The target was a carrier domain-containing protein.

Target sequence: MSVDTTTSAGSDGAPDSLGTDADAEALVAVFRRVLENPAAGVDSDFFLLGGDSLIATRVLSAIARGHGVELSFEDFLLAPTPRGLAGKIAAAR

Starting binder sequence: NRLIRFLKRLLRRLRRREDRRSRRLFRQMMAVYLSPDEAEEFLEELEEEEEEEEEDIDIDDDTMDYLERQVERKAQ

Predicted starting complex, target first:
């Protein structure tokens, strides 16, 4: 049983806003769940919402599992928002 | 340093776990992420903090796997 799909119909050569927007929205859901904060949005700073390094590592693990890219701790620290992490995911692909 | 503070908090959580896998990962992360001076200072900090309580968040297997992969990548 696999993930059905993030069918990115029509944007294979331009990993700009469309794929990144979908990744960012998925990360908003992750932030809301792990931080227990429904107010988290695409530009919410993980640490300003009370996140810590263990919870951040859980997010990085979820990204590795769900998006297939291994972001580093430094990647997270440079861009600790759903939008920023989505950009890092796109760059790592 | 943000990265060092990030790592020290994570290492504190690993230290609190008393299983063999976590103890090994703790030593590996200290060796690959901290300089000898930083590791020495961190160990001194831990001796002074013997009363800490941080047990609200589990470290699941997926996160342990991620950490082990990061150690391997950093050691290359």
């Amino acid at each position: 049983m696999s993930v059905d799909t993030t069918t990115s119909a029509g944007s294979d050569g331009a990993p700009d806003s469309l794929g990144t927007d979908a990744d960012a929205e998925a990360l908003v859901a992750v932030f809301r769940r792990v931080l227990e904060n429904p107010a988290a949005g695409v530009d919410s700073d993980f640490f300003l919402l009370g996140g810590d390094s263990l919870i951040a590592t859980r997010v990085l693990s979820a990204i590795a599992r769900g998006h297939g890219v291994e972001l580093s701790f430094e990647d997270f620290l440079l861009a600790p928002t759903p939008r920023g992490l989505a950009g890092k995911i796109a760059a790592a692909r | 340093n943000r990265l060092i503070r990030f790592l020290k908090r994570l290492l504190r959580r690993l230290r609190r776990r008393e299983d063999r896998r976590s103890r090994r990962l703790f030593r590996q992360m200290m060796a690959v992420y901290l300089s000898p001076d930083e590791a020495e200072e961190f160990l001194e900090e831990l001796e002074e903090e013997e009363e800490e309580e941080e047990e609200d968040i589990d470290i699941d297997d997926d996160t342990m796997d991620y950490l082990e992969r990061q150690v391997e990548r950093k050691a290359q």

All structures and outcomes described here were computed predictions, not measurements.

## Variant 1: Ile59Lys + Thr63Lys

The predicted grip of the Ile59Lys + Thr63Lys variant on the target loosened sharply. In the starting binder, loop residue Ile59 had rested against target Leu54, and Thr63 in helix 4 against target Thr57. The variant could not be placed reliably. Long, charged side chains probably suited these close contacts poorly, though neither substitution could be blamed alone. The starting design was kept.

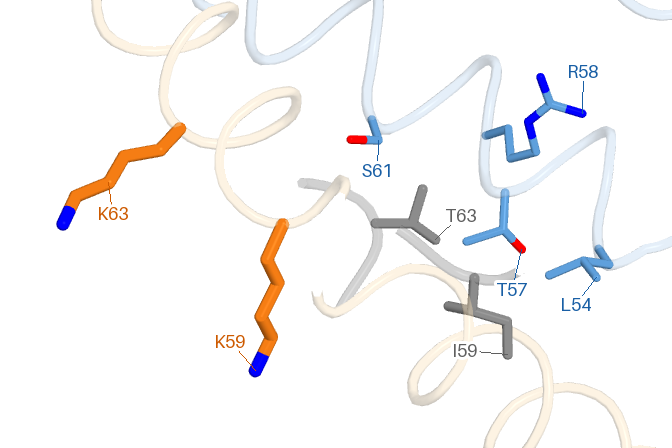
Ile59Lys + Thr63Lys overlaid on the earlier pose near target Leu54, Thr57, Arg58 and Ser61, with old side chains gray, new ones orange and target residues blue. Throughout, dashed lines are the polar contacts of just the one model drawn; only those that persist from model to model count as bonds in the text.

## Variant 2: Asp37Glu

In the prediction, Asp37Glu appeared neutral for binding and was not carried forward. Neither acid at this helix 3 position made lasting contact with the target. Elsewhere, binder Arg13 stopped touching target Leu54 and binder Arg73 lost its salt bridge to target Glu70, at no evident cost.

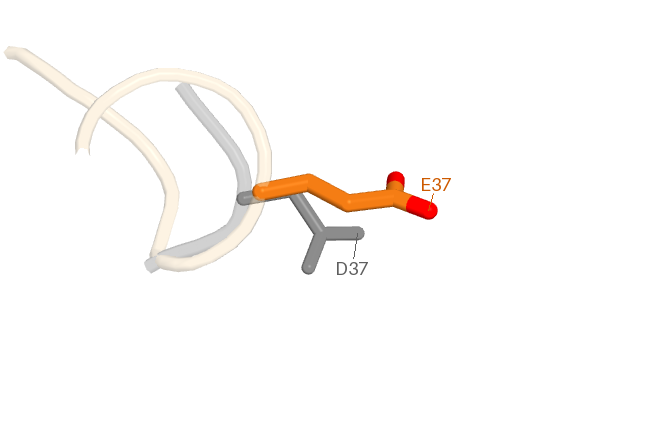
Asp37Glu, with no target residue near enough to draw.

## Variant 3: Tyr33Lys

Tyr33Lys amounted to a large setback in predicted binding and was dropped. Tyr33 in binder helix 2 had leaned against target Phe73, and with lysine there was no dependable bound arrangement. The likely cause was the exchange of an aromatic ring for a flexible, charged chain beside a nonpolar target residue.

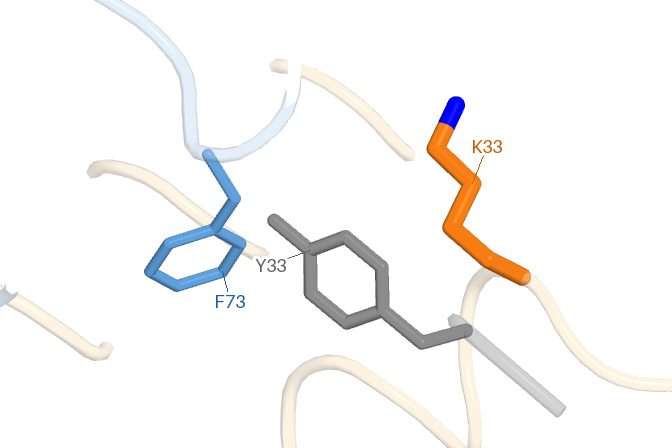
Tyr33Lys superimposed on the earlier pose beside target Phe73.

## Variant 4: Asp62Glu

With Asp62Glu, modelled binding held steady, and the starting design stayed in place. Asp62 in binder helix 4 had made a backbone hydrogen bond with target Ser61 and a salt bridge with target Arg65. Glutamate preserved both and also lay against Arg65, while binder Arg2 lost its packing against target Leu77. The position seemed to accept either length of acid.

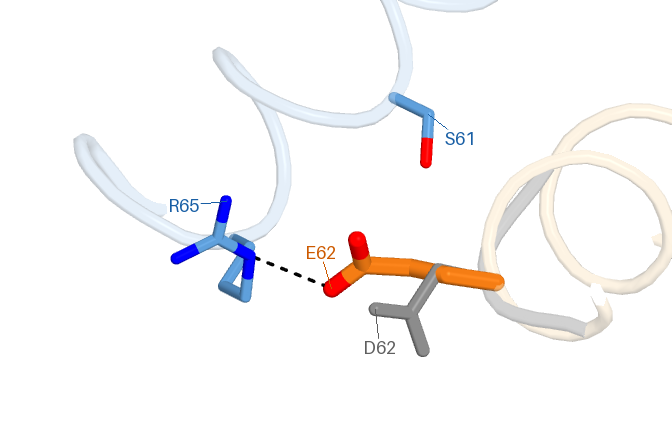
Asp62Glu with target Ser61 and Arg65.

## Variant 5: Leu10His + Asp62Tyr

Introducing Leu10His + Asp62Tyr greatly lowered the binder's predicted affinity. Leu10 in helix 1 had touched target Leu54 and Phe73 and made a backbone hydrogen bond with target Ser53, while binder Asp62 had paired with target Arg65. No convincing complex emerged. A polar ring in a greasy contact, the missing negative charge, or both could have been responsible, and neither substitution was kept.

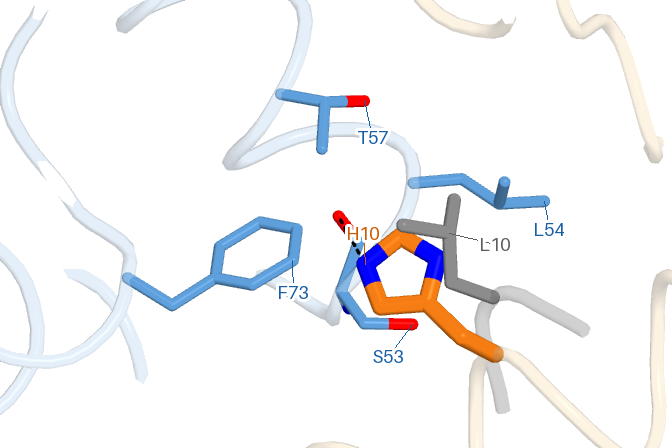
Leu10His among target Ser53, Leu54, Thr57 and Phe73.

## Variant 6: Phe6Asp

Computed binding placed Phe6Asp far below the best design so far. Phe6 in binder helix 1 had nestled among target Phe47, Ser53, Ala56, Phe73 and Leu77, with a backbone hydrogen bond to Ser53. The variant's position on the target was uncertain. Aspartate presumably left this largely nonpolar pocket underfilled and brought a charge that was costly to bury.

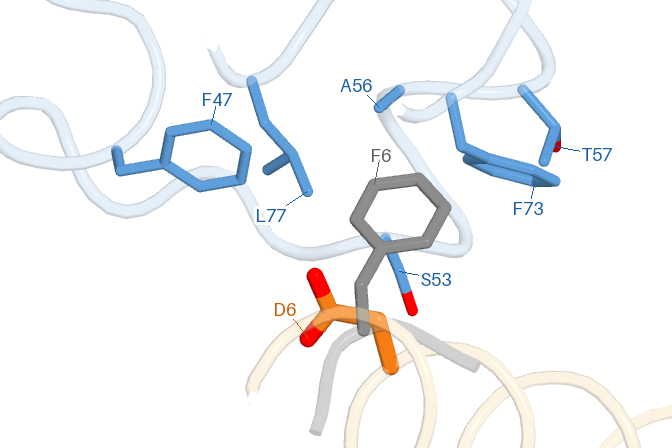
Phe6Asp with target Phe47, Ser53, Ala56, Thr57, Phe73 and Leu77.

## Variant 7: Arg13Ala + Tyr33Glu

The modelled hold of Arg13Ala + Tyr33Glu on the target loosened, and the pair was set aside. In binder helix 1, alanine kept Arg13's contact with target Leu54 but lost its salt bridge to target Asp52. Binder Glu33 still touched target Phe73 but sat near target Glu74, suggesting repulsion between the acids.

Binder Arg2, Leu10 and Gln70 also lost hydrogen bonds, although binder Arg9 reached target Ser53 and binder Lys74 paired with target Glu74. This variant alone could not show which substitution did the harm.

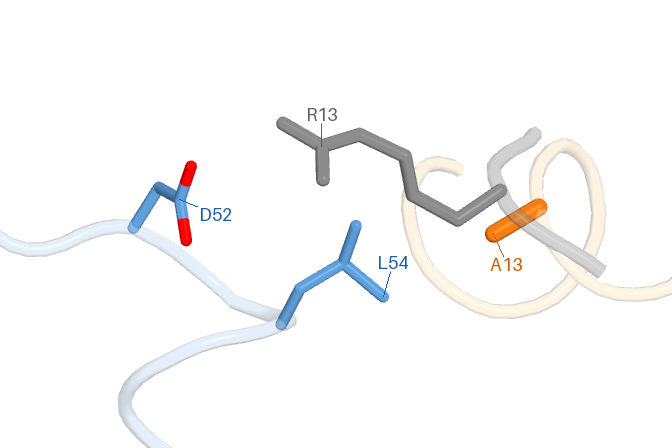
Arg13Ala beside target Asp52 and Leu54.

## Variant 8: Arg2Phe

By the computation, Arg2Phe appeared to compromise binding, so arginine stayed. Near the start of binder helix 1, Arg2 had lain against target Leu77 and hydrogen-bonded to its backbone. Phenylalanine touched both Leu77 and target Phe47 but lost that bond. Binder Leu10 also lost its backbone hydrogen bond with target Ser53, and binder Arg13 its contact with target Leu54. The added nonpolar contact apparently did not repay these losses.

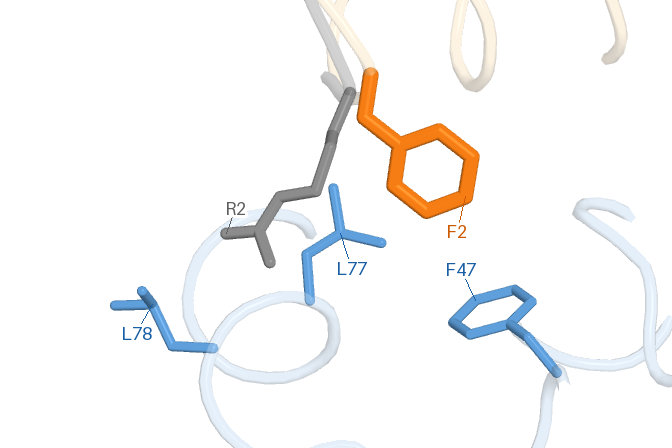
Arg2Phe near target Phe47, Leu77 and Leu78.

## Variant 9: Thr63Tyr

The predicted result for Thr63Tyr was a major setback. The small threonine in binder helix 4 had fitted against target Thr57, whereas the tyrosine variant found no well-defined place on the target. A bulky ring probably needed more room than this part of the interface offered. Threonine was retained.

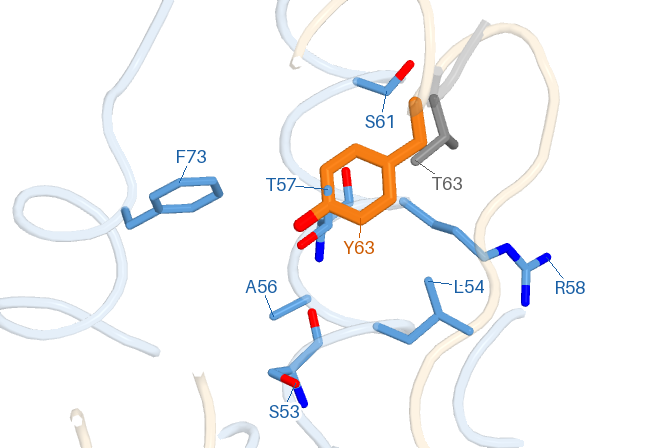
Thr63Tyr overlaid on the earlier pose, with target residues including Leu54, Thr57, Arg58 and Ser61.

## Variant 10: Phe6Asn + Leu10Asp

With Phe6Asn + Leu10Asp, predicted binding weakened severely, and both were discarded. These binder positions, a turn apart on helix 1, had together covered target Phe47, Leu54, Ala56, Phe73 and Leu77. New contacts could not be assigned with confidence. Making this face polar plausibly removed much of the benefit of shielding that patch from water, though each substitution's share was unknown.

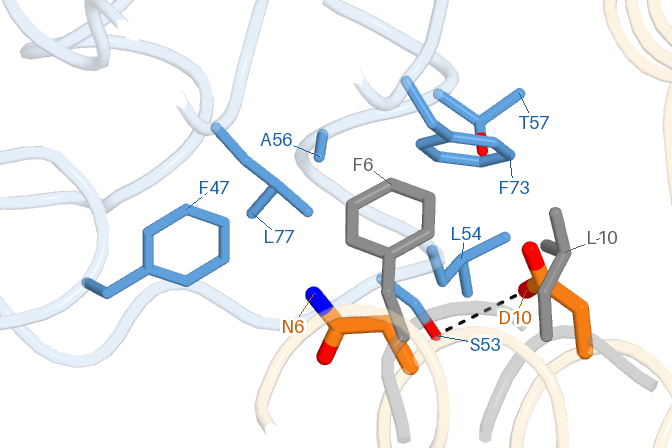
Phe6Asn + Leu10Asp facing target residues including Phe47, Leu54, Phe73 and Leu77.

## Variant 11: Phe6Leu + Gln70Lys

Putting Phe6Leu + Gln70Lys into the binder cut its expected affinity steeply, and the pair was not kept. Binder Phe6 had occupied the pocket beside target Phe47, and Gln70 in binder helix 4 had hydrogen-bonded to target Glu70. The variant gave no trustworthy complex. Leucine, though nonpolar, may have been a poor match for a space fitted by a flat ring, but the lysine could also have contributed.

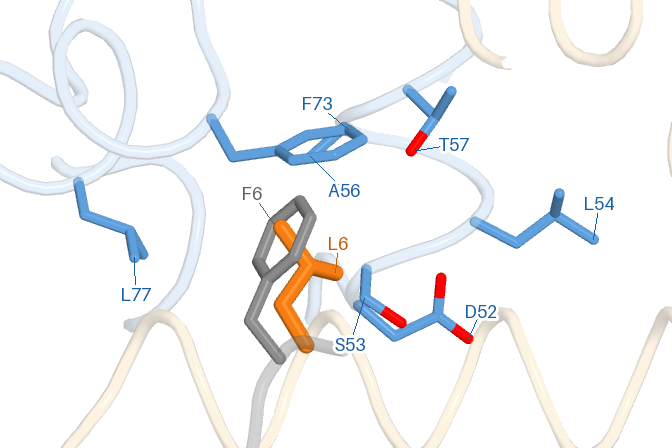
Phe6Leu laid onto the earlier pose, with target residues including Ser53, Ala56, Phe73 and Leu77.

## Variant 12: Phe6Leu + Tyr66Ser

The prediction put Phe6Leu + Tyr66Ser far beneath the best design so far. Tyr66 in binder helix 4 had spread across target Thr57, Leu60, Ser61 and Phe73 and hydrogen-bonded to the backbone of target Leu71. With both this ring and that of binder Phe6 gone, the binding mode was unresolved. Lost aromatic packing on either helix was a reasonable explanation.

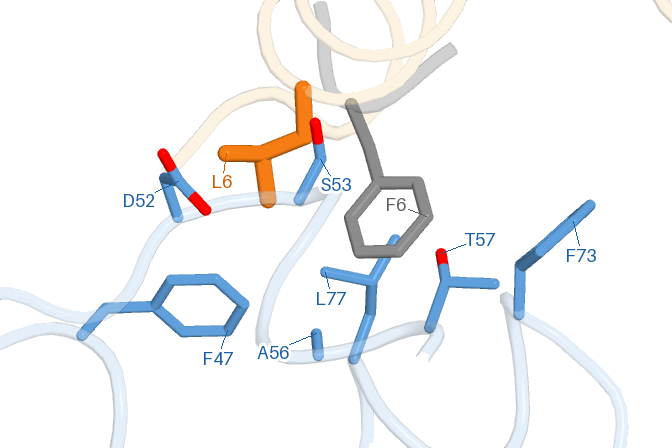
Phe6Leu superimposed on the earlier pose, with target residues including Phe47, Ala56, Phe73 and Leu77.

## Variant 13: Arg2Leu + Tyr66Arg

The computed grip of Arg2Leu + Tyr66Arg slackened drastically, and the variant was dropped. Binder Arg2 and Tyr66 had hydrogen-bonded to the target backbone at Leu77 and Leu71, respectively, and no reliable placement was found for their replacements. Leucine's side chain could not donate such a bond, and arginine probably made a poor substitute for a ring against target Leu60 and Phe73. The two effects were not separated.

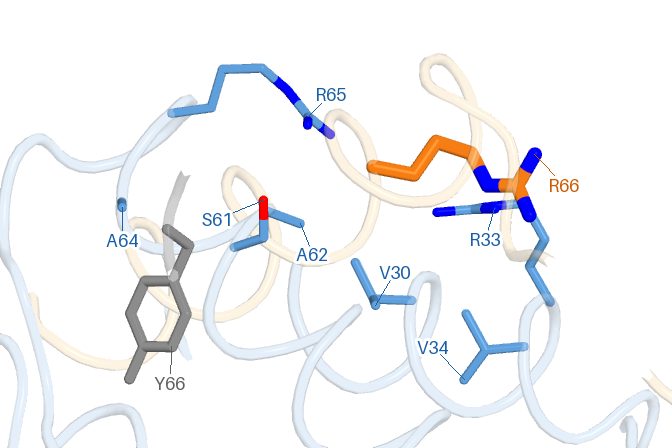
Tyr66Arg overlaid on the earlier pose, with target residues including Ser61, Ala62, Ala64 and Arg65.

## Variant 14: Thr63Ile + Tyr66Ile

As modelled, Thr63Ile + Tyr66Ile appeared to impair binding and was not adopted. Binder Ile63 kept the contact with target Thr57 and added target Arg58. Binder Ile66 still met target Thr57 and Ser61, but lost tyrosine's contacts with Leu60 and Phe73 and its bond to the Leu71 backbone.

Elsewhere, binder Asp60 paired with target Arg58, and binder Gln70 moved its hydrogen bond from target Glu70 to the Leu71 backbone. Binder Met29 left target Phe73, and binder Asp62 lost its bond with target Ser61. The shorter reach at position 66 seemed the likelier problem, though it was not tested alone.

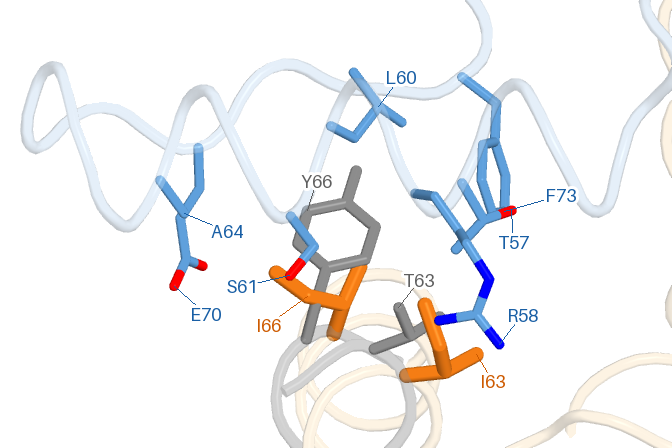
Thr63Ile + Tyr66Ile with target residues including Thr57, Arg58, Leu60, Ser61 and Phe73.

## Variant 15: Asp56Pro + Tyr66Trp

Asp56Pro + Tyr66Trp came out as a large improvement in predicted binding and became the best design so far. Binder Trp66 kept tyrosine's contacts with target Thr57, Leu60, Ser61 and Phe73, and hydrogen-bonded to target Glu70 instead of the Leu71 backbone. Binder Leu67 and Arg69 lost their packing against target Phe73 and Glu70, respectively.

Binder loop position 56 had no persistent target contact before or after. The broader indole ring may have covered the same surface more fully, while proline may have stiffened the loop. Both were carried forward, and neither could be given sole credit.

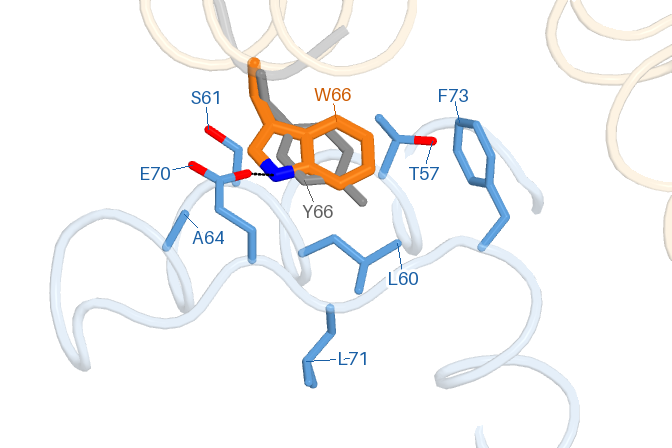
Tyr66Trp among target Thr57, Leu60, Ser61, Ala64, Glu70, Leu71 and Phe73.

## Variant 16: Arg13Ala

With Arg13Ala, computed binding improved, and the substitution joined Pro56 and Trp66 in the best design so far. Alanine gave up arginine's salt bridge to target Asp52 and its contact with target Leu54. Binder Leu67 regained target Phe73, and the backbone hydrogen bond with target Ser53 shifted from binder Leu10 to Phe6.

These contacts did not clearly explain the gain. The result did point to Tyr33Glu as the harmful part of variant 7, although the surrounding sequence had since changed.

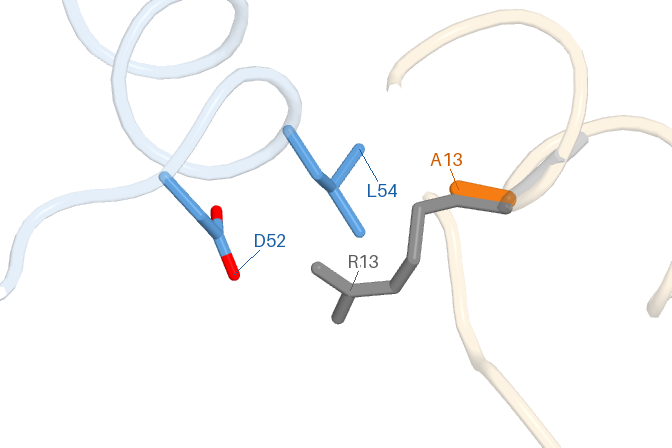
Arg13Ala with target Asp52 and Leu54.

## Variant 17: Glu44Ala

Introducing Glu44Ala left the binder's predicted affinity about the same, and it was not carried forward. Neither residue at this helix 3 position engaged the target consistently, which probably explained the tolerance. Binder Leu3 picked up a contact with target Glu74 without apparent benefit.

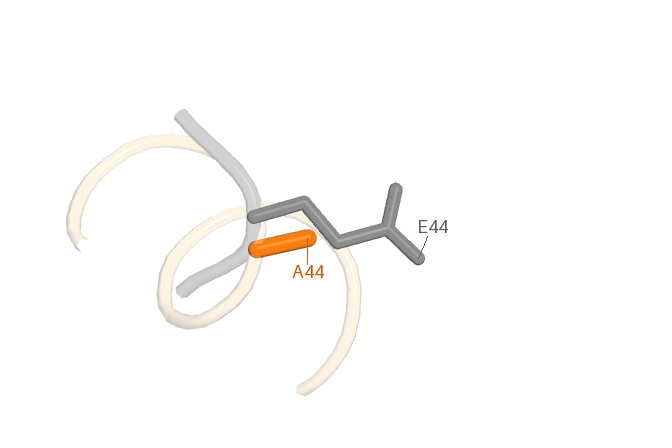
Glu44Ala, with no target residue close enough to show.

## Variant 18: Phe6Arg

Modelled binding ranked Phe6Arg far below the best design so far, which was kept. Binder Phe6 had still been seated among target Phe47, Ser53, Ala56, Phe73 and Leu77, and arginine yielded no credible complex. Since aspartate had also fared badly there, the pocket seemed to disfavor charge of either sign.

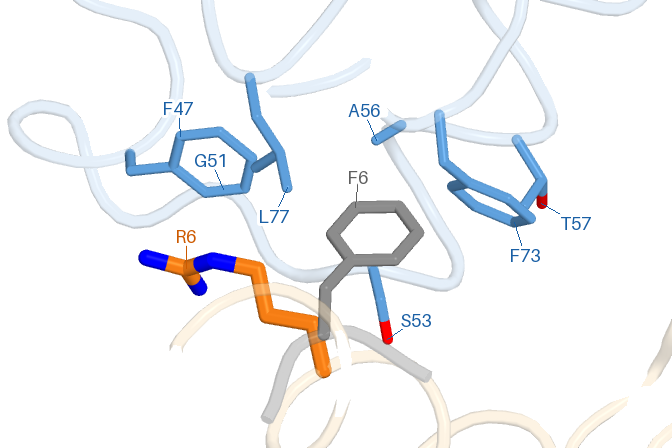
Phe6Arg with target residues including Phe47, Ser53, Ala56, Phe73 and Leu77.

## The final design

The best design overall carried Arg13Ala + Asp56Pro + Tyr66Trp. Its predicted binding was far better than that of the starting binder, and its interface was modelled with confidence.

Final binder sequence: NRLIRFLKRLLRALRRREDRRSRRLFRQMMAVYLSPDEAEEFLEELEEEEEEEEEPIDIDDDTMDWLERQVERKAQ

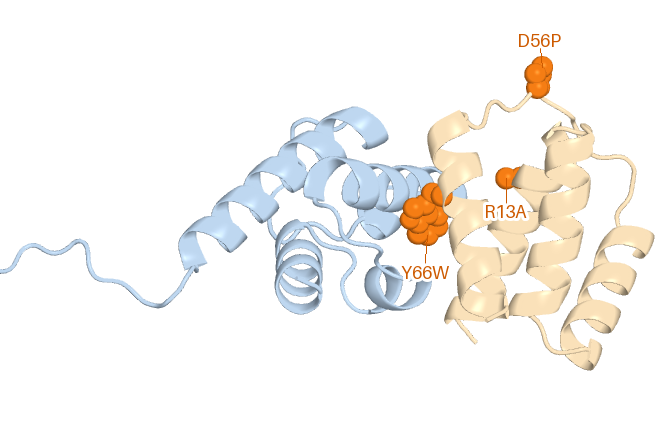
The whole final complex, with the target pale blue, the binder pale orange and the side chains of Arg13Ala + Asp56Pro + Tyr66Trp as orange spheres.

## What the target wanted from a binder

The predictions favored aromatic anchors on binder helices 1 and 4: phenylalanine at position 6 in the pocket formed by target Phe47, Ala56, Phe73 and Leu77, and a large ring at position 66 across target Thr57, Leu60, Ser61 and Phe73. Tryptophan did best there, though it was only seen together with Pro56. Binder Leu7, Leu10, Met29, Tyr33 and Leu67 completed the nonpolar surround of target Phe73, while binder Leu10, Ile57 and Ile59 covered target Leu54. Compact threonine was preferred at binder position 63.

Among the polar contacts, the favored design kept binder Arg2 bonded to the target Leu77 backbone, binder Arg69, Gln70 and Arg73 around target Glu70, and an acid at binder position 62 facing target Arg65, where aspartate and glutamate did about equally well. Not every salt bridge helped, since alanine outperformed arginine at binder position 13.

The predictions argued against charge at binder positions 6 and 33, a bulky ring at 63, and trading Arg2 for phenylalanine. On the weaker evidence of paired substitutions, they also discouraged polar residues at 10 and 59 and nonaromatic ones at 66. The substitutions tried in helix 3, away from the interface, made little difference.